The target was the DUF2794 domain-containing protein of Futiania mangrovii, possibly a single domain of it.

Target sequence: MEESTPIPFLARAAAAAPAAARQAPPPITSFDRRELAQILRIYGQMVAAGEWRDYAIDCLSDRAVFSVFRRTSETPLYRIVKEPRFARRQGAFAVMTGTGHMLKRGRELAGVLKVLERKALKVLDGAD

Starting nanobody, numbered sequentially along the chain: EVQLVESGGGLVQAGGSLRLSCVASGITFGLLRMAWYRQPPGNERDWVATIAVTVIKYADSVKGRFTVSRDNAKNTLYLQMNSLEPEDTATYYCWDNLDKIWGQGTLVTVSS

In silico complex, binder last:
Amino acid sequence: MEESTPIPFLARAAAAAPAAARQAPPPITSFDRRELAQILRIYGQMVAAGEWRDYAIDCLSDRAVFSVFRRTSETPLYRIVKEPRFARRQGAFAVMTGTGHMLKRGRELAGVLKVLERKALKVLDGAD
Amino acid sequence: EVQLVESGGGLVQAGGSLRLSCVASGITFGLLRMAWYRQPPGNERDWVATIAVTVIKYADSVKGRFTVSRDNAKNTLYLQMNSLEPEDTATYYCWDNLDKIWGQGTLVTVSS
């Protein structure tokens, strides 16, 4: 209601929204600094090998998603996902294919990323 | 090692504009997840806006009047405040969510 005009006596009780006046930030899930460093290390290896070209990061209310893309493709090759709600269960981190098939889930990002690191090693060795 | 320094506060008439800056030092990957908060005199600190990679969110009380932006080359977060109202009077703080660091604050006073 207007600052120079007090809220009508009865409407104040119905329009009481002190929590709305102190709005909390909406929940946003993101990768932290160490998590991003781990992801970008494997990303750099795969870019150097010519296998990946682009990435995207999405920060949603319940998850963060790092998507990797082959050249010019609109469909991701892989998604690296952080879902905090699973932290005490199967683990917050997962690697999925672009179609949503889960390759690995776990509590430690480094361990989950090993599925992608093994693919990177095969590419480098195969080129040899 | 990470430090945040806000500036740009001051006294402004209602309806006016101010641009706040928050300069970060010790940042390695740029300003990935930052926010603006404000603390009105005698009140708790209120959320104003968040910028997280490509996601930008605003509190309802400032939507359409405030714009957050950043310049990663300068490690600087900005808050453009237009159509200021006396209710916007507060100390404004920037917050680095990744490093859990607050700035020192900059005072904005909006007079009628």

All structures and outcomes here were computational predictions, and none was checked by experiment.

When the binder was given Thr50→Ser + Asp99→Ser, in CDR2 and CDR3, it was predicted to bind the target worse. The pair removed a methyl group and a negative charge. Neither the candidate nor the starting nanobody had a reliable placement on the target, so no contact could explain the difference. The starting sequence remained the working design.

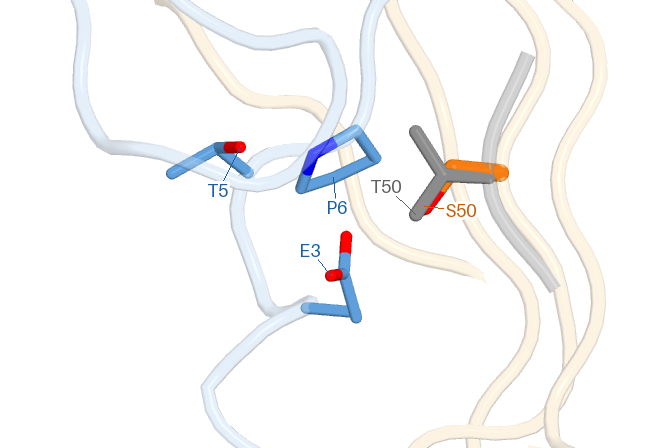
Thr50→Ser near target Glu3, Thr5 and Pro6, with the old side chain gray, the new one orange and target residues blue. Throughout, dashed lines are the polar contacts of just the one model drawn; the discussion ignores those that don't recur across predictions.

The binder was altered by Ala52→Pro in CDR2. Its predicted grip on the target loosened. Proline restricts the backbone and removes an amide hydrogen, which may have suited the loop poorly, but the binding mode stayed too uncertain to tell. Alanine was retained.

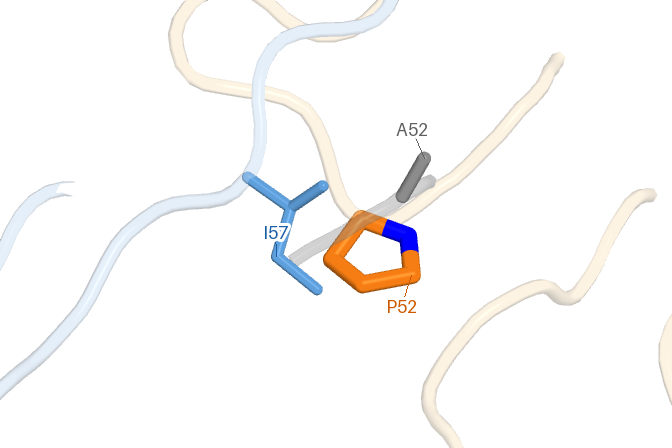
Ala52→Pro, shown with target Ile57.

When it came to Val55→Thr, also in CDR2, predicted binding got worse. Threonine kept the branched shape of valine and offered a hydroxyl in place of one methyl. With no settled pose, no partner for that hydroxyl could be identified, and the candidate was dropped.

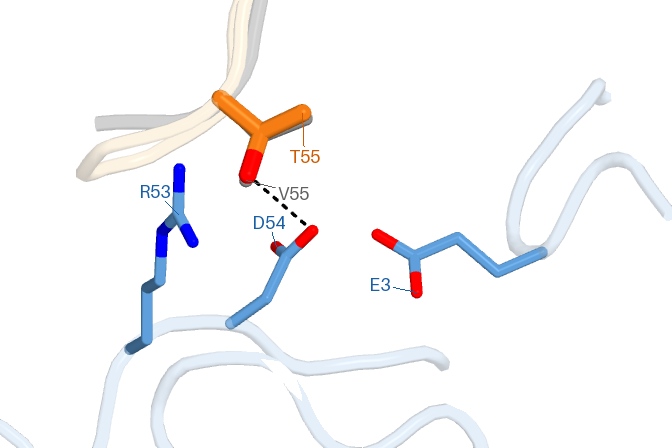
Val55→Thr, shown with target Glu3, Arg53 and Asp54.

With Arg33→Ser introduced in the binder's CDR1, the computed verdict for binding was impairment. Exchanging a long, positive side chain for a small polar one still left the nanobody without a dependable position on the target, and the working design was unchanged.

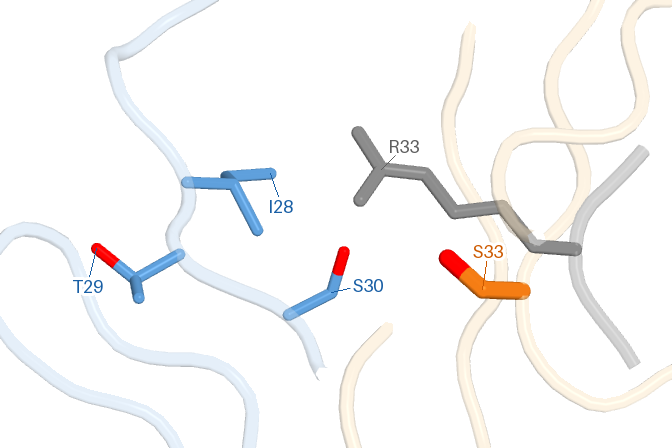
Binder Arg33→Ser, shown with target Ile28, Thr29 and Ser30.

Given Ile27→Leu + Lys57→Arg, in CDR1 and CDR2, the binder was expected to bind worse. Both substitutions were conservative, one staying hydrophobic and the other positive. The pose remained unresolved, so the decline could not be traced to either, and both were discarded.

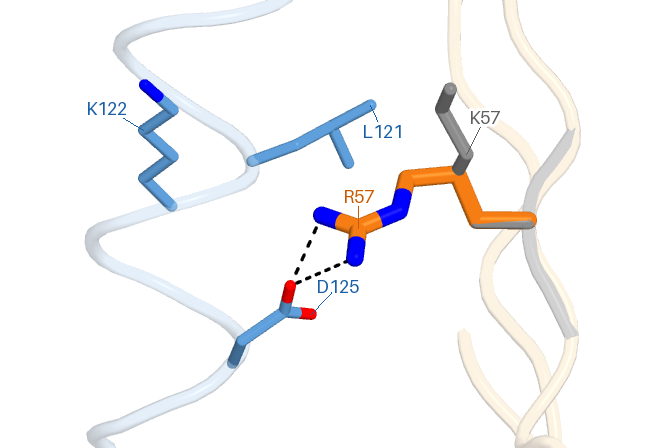
The Lys57→Arg substitution of this pair, shown with target Leu121, Lys122 and Asp125.

The binder was altered by Arg33→Tyr. Its modelled grip tightened greatly. Where there had been no credible pose, binder Tyr33 now lay against target Ser30 and Cys59 and made a hydrogen bond to the backbone of target Phe31. Tyrosine combines a broad, uncharged ring with a polar tip, and it plausibly supplied both packing and a point of attachment that arginine and serine had not. This candidate became the working design.

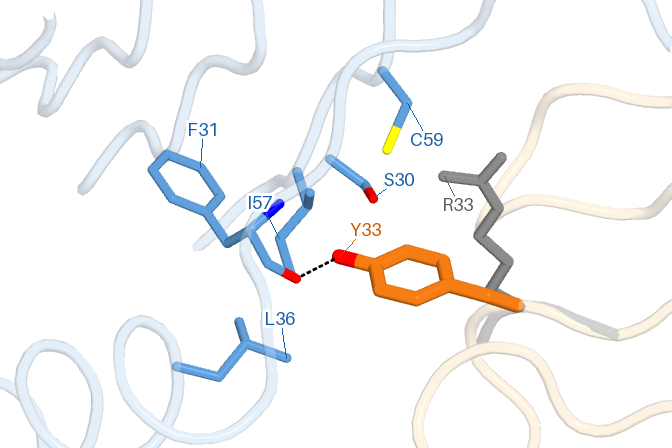
Binder Arg33→Tyr, shown with target Ser30, Phe31, Leu36, Ile57 and Cys59.

As for Tyr33→Val, predicted binding got worse. The short side chain only grazed target Ser30 and Cys59, and the hydrogen bond to Phe31 disappeared. Binder Leu98 also lost its contact with target Asp32. Valine apparently lacked the reach to fill the space, so tyrosine stayed.

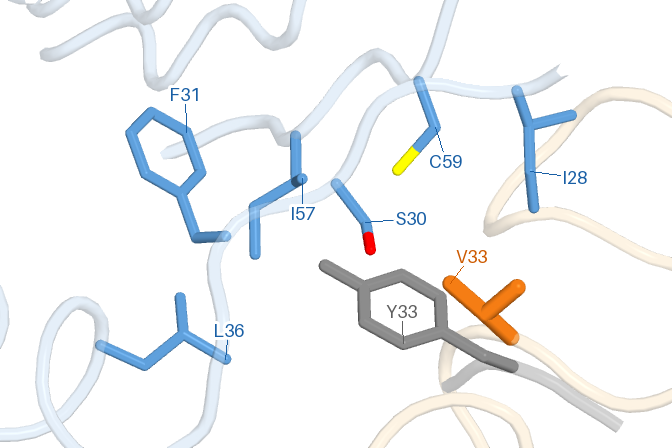
Tyr33→Val, shown with target Ser30, Phe31 and Cys59.

Once Tyr33→Phe was introduced, the computed verdict was severe impairment. The ring was preserved and only the hydroxyl removed, yet the nanobody no longer docked convincingly. This pointed to the hydroxyl, and probably the bond to target Phe31, as important in this design. Since even valine had held a pose, a bulky ring without its polar tip seemed a particularly poor fit. Tyrosine was kept.

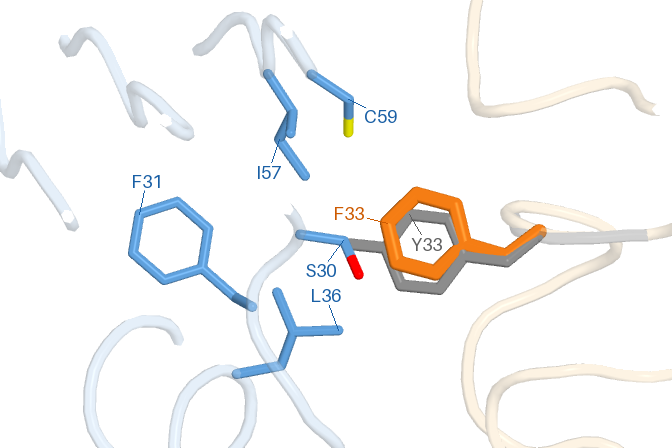
Tyr33→Phe laid onto the earlier design's pose, with target Ser30, Phe31 and Cys59.

When the binder was given Ala52→Ser, it was predicted to bind worse. Alanine had rested against target Ile28, whereas serine found no consistent contact. A hydroxyl was probably unwelcome beside that hydrophobic side chain. Together with the proline result, this suggested a preference for a small, nonpolar residue with an ordinary backbone, and Ala52 remained.

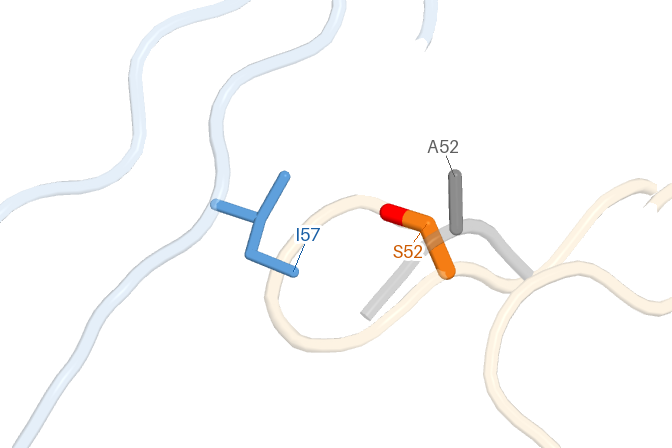
Ala52→Ser, shown with target Ile57.

The binder was altered by Leu98→Val in CDR3. Its predicted grip loosened. Leucine had spanned target Asp32, Arg33 and Leu36, at the start of a helix, but the shorter valine reached only Arg33. A new contact between binder Tyr33 and target Ile28 apparently did too little to make up for this, and the candidate was set aside.

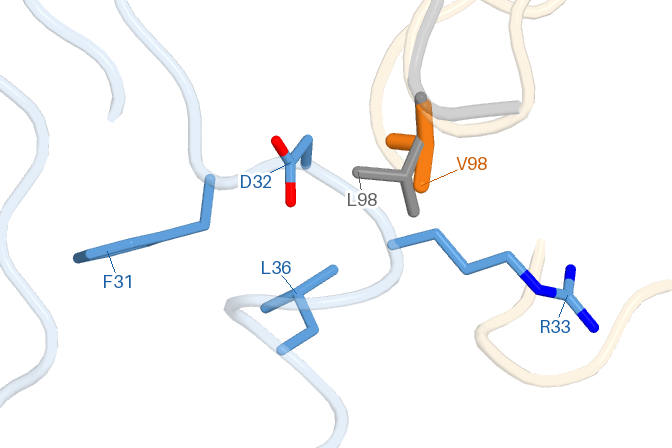
Leu98→Val, shown with target Phe31, Asp32, Arg33 and Leu36.

When it came to Val55→Thr again, now alongside Tyr33, predicted binding got better. Valine had merely brushed target Ile28 and Cys59, while threonine formed a hydrogen bond with the backbone of Cys59, which lies in a strand. Framework Asp60 of the binder also gained contact with target Gln23. The same substitution had been unfavorable in the starting sequence, so the hydroxyl seemingly helped only once a defined pose put a partner within reach. Thr55 joined the working design.

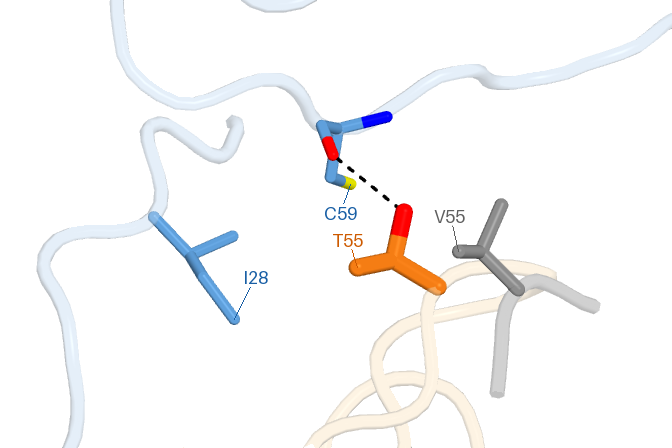
Val55→Thr, shown with target Ile28 and Cys59.

With Leu98→Asp introduced, the computed verdict was essentially no change. Aspartate touched only target Arg33, giving up Asp32 and Leu36, and the nanobody shifted. Binder Ile27 and Leu32 moved against target Arg33, and the backbone of binder Gly30 formed a hydrogen bond with it. In exchange, binder Tyr33 lost its bond to Phe31, Ala52 lost contact with Cys59, and Asp60 left Gln23. Gains and losses appeared to cancel, and the working design kept leucine.

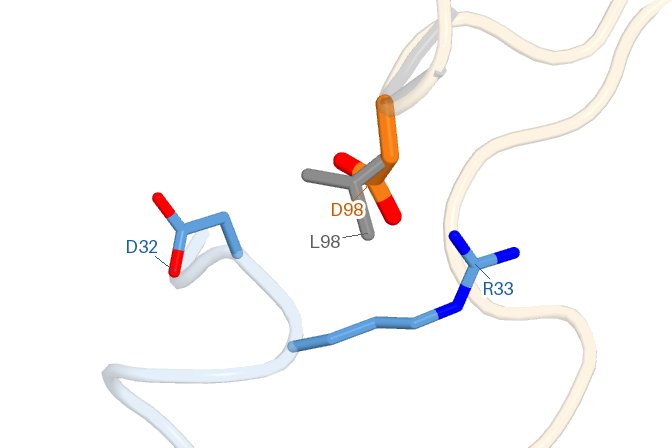
Leu98→Asp, shown with target Asp32 and Arg33.

Given Phe29→Val + Leu98→Asp, the binder was expected to bind better. Phe29, in CDR1, had lain across target Arg33, Ala37 and Leu40, whereas valine made no lasting contact. Binder Asp98 gave up Leu36 but sat against target Asp32 and accepted a hydrogen bond from the backbone of Arg33, a natural role for a carboxylate at the start of a helix. The pose shifted, bringing binder Ile27 and Leu32 onto target Arg33 and binder Leu31 onto target Ile57. Binder Tyr33 lost both its Ser30 contact and its Phe31 bond, and Asp60 no longer packed against Gln23.

Aspartate alone had been neutral, so removing the large ring may have let the nanobody settle where the carboxylate was useful. Val29 was never tested alone, however, and might have helped independently. Both substitutions entered the working design.

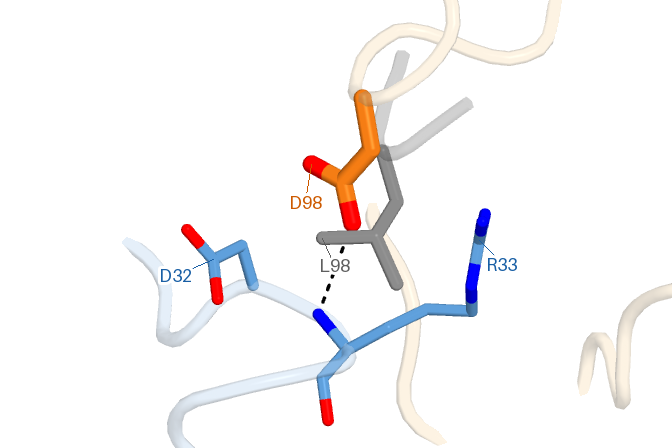
The Leu98→Asp substitution of this pair, shown with target Asp32 and Arg33.

The binder was altered by Thr55→Val, restoring the original residue. Its modelled grip stayed about as it was. Threonine had touched target Ile28 and bonded to the Cys59 backbone, while valine simply packed against Cys59. In this pose, nonpolar contact from a side chain of the same shape seemed able to replace the hydrogen bond. With nothing gained, Thr55 was retained.

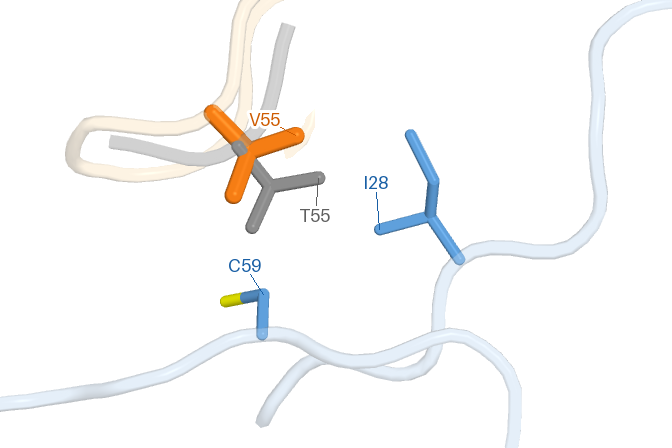
Thr55→Val, shown with target Ile28 and Cys59.

As for Val53→Leu in CDR2, predicted binding got much worse. Both residues contacted target Ile57 and Cys59, but with leucine the nanobody moved. Binder Leu31 came off Ile57, Tyr33 off Ile28 and Ala52 off Cys59. New contacts formed from binder Val29 to target Arg33 and from Tyr33 to Ser30, along with a hydrogen bond from binder Thr54 to the Ile57 backbone, but these evidently did not compensate. The extra bulk probably disturbed a close fit against the strand, and valine stayed.

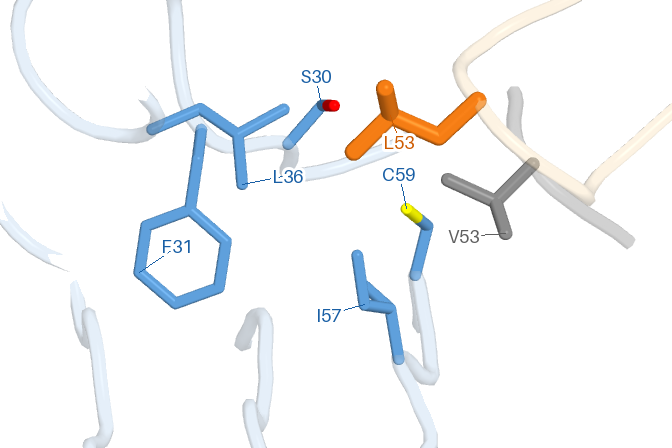
Val53→Leu, shown with target Leu36, Ile57 and Cys59.

Once Tyr33→Asp was introduced, the computed verdict was a large impairment. Tyrosine had by then been resting on target Ile28, and with aspartate there was no trustworthy pose at all. A short, charged group was presumably a poor replacement for a ring beside a hydrophobic residue, so tyrosine still mattered even without its Phe31 bond. The candidate was dropped.

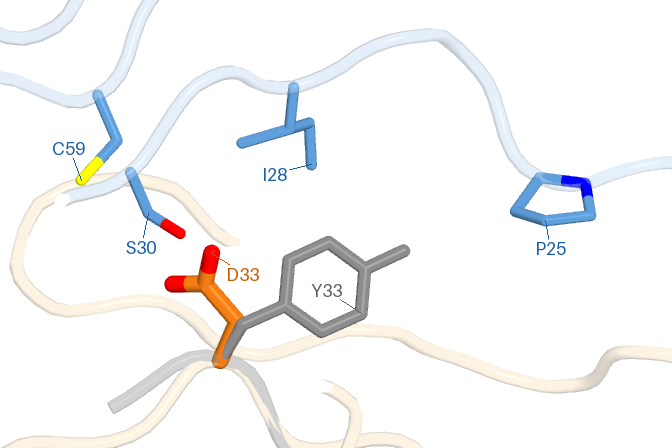
Tyr33→Asp laid onto the earlier design's pose, with target Pro25, Ile28, Ser30 and Cys59.

When the binder was given Thr55→Lys, it was predicted to bind far worse. Lysine touched target Cys59 but lost the backbone hydrogen bond and the Ile28 contact. Binder Leu31 left target Ile57, Ala52 left Cys59, and Asp98 lost its bond to Arg33. Binder Val29 and Gly30 engaged target Arg33, and Tyr33 bonded to the Ile28 backbone, without offsetting the losses. Since valine had been tolerated, lysine's length or charge was a likelier cause than the missing hydroxyl. Threonine remained.

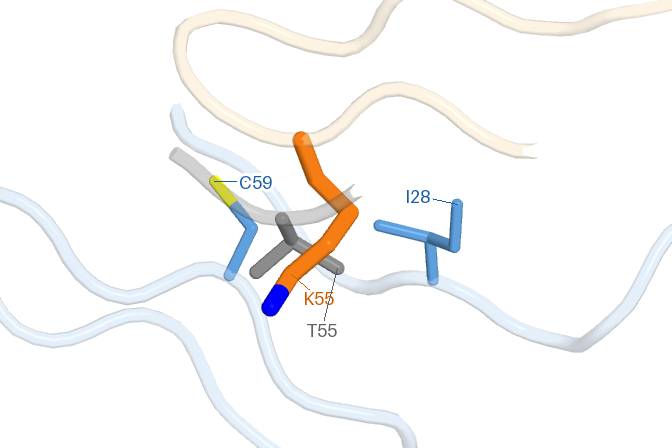
Thr55→Lys, shown with target Ile28 and Cys59.

The best design overall carried Phe29→Val + Arg33→Tyr + Val55→Thr + Leu98→Asp. It had a confidently modelled interface and was predicted to bind far better than the starting nanobody.

Final sequence: EVQLVESGGGLVQAGGSLRLSCVASGITVGLLYMAWYRQPPGNERDWVATIAVTTIKYADSVKGRFTVSRDNAKNTLYLQMNSLEPEDTATYYCWDNDDKIWGQGTLVTVSS

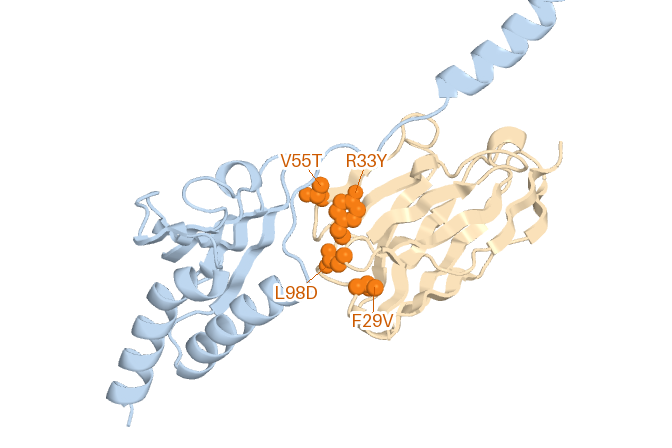
The whole final complex, with the target pale blue, the binder pale orange and side chains differing from the start as orange spheres.

The predictions favored a binder that covered three neighboring parts of this target. At target Ile28 and the strand bearing Ile57 and Cys59, they favored uncharged, closely fitting side chains. Binder Tyr33 and Thr50 lay on Ile28, Ala52 on Cys59, Leu31 on Ile57, and Val53 across both strand residues. Position 55 called for a compact, branched side chain, with threonine adding a backbone hydrogen bond and valine doing about as well in the final pose.

At target Asp32 and Arg33, the models favored Asp98 bonding to the backbone, in combination with the small Val29. Binder Asp99 formed a salt bridge with target Arg33, while Ile27 and Leu32 packed against it. Along the target loop from Arg22 to Pro26, framework Glu44 and Asp46 paired with Arg22, Trp47 covered Gln23 through Pro26, the Asp60 backbone bonded to Gln23, and CDR2 Lys57 touched Pro26. None of these loop-binding residues was varied alone, so their individual worth remained unknown.

Above all, the predictions favored keeping tyrosine at binder position 33, where arginine, serine, valine, phenylalanine and aspartate each fared worse. They also argued against serine or proline at 52, extra bulk at 53, a long, charged side chain at 55, and shortening Leu98 to valine.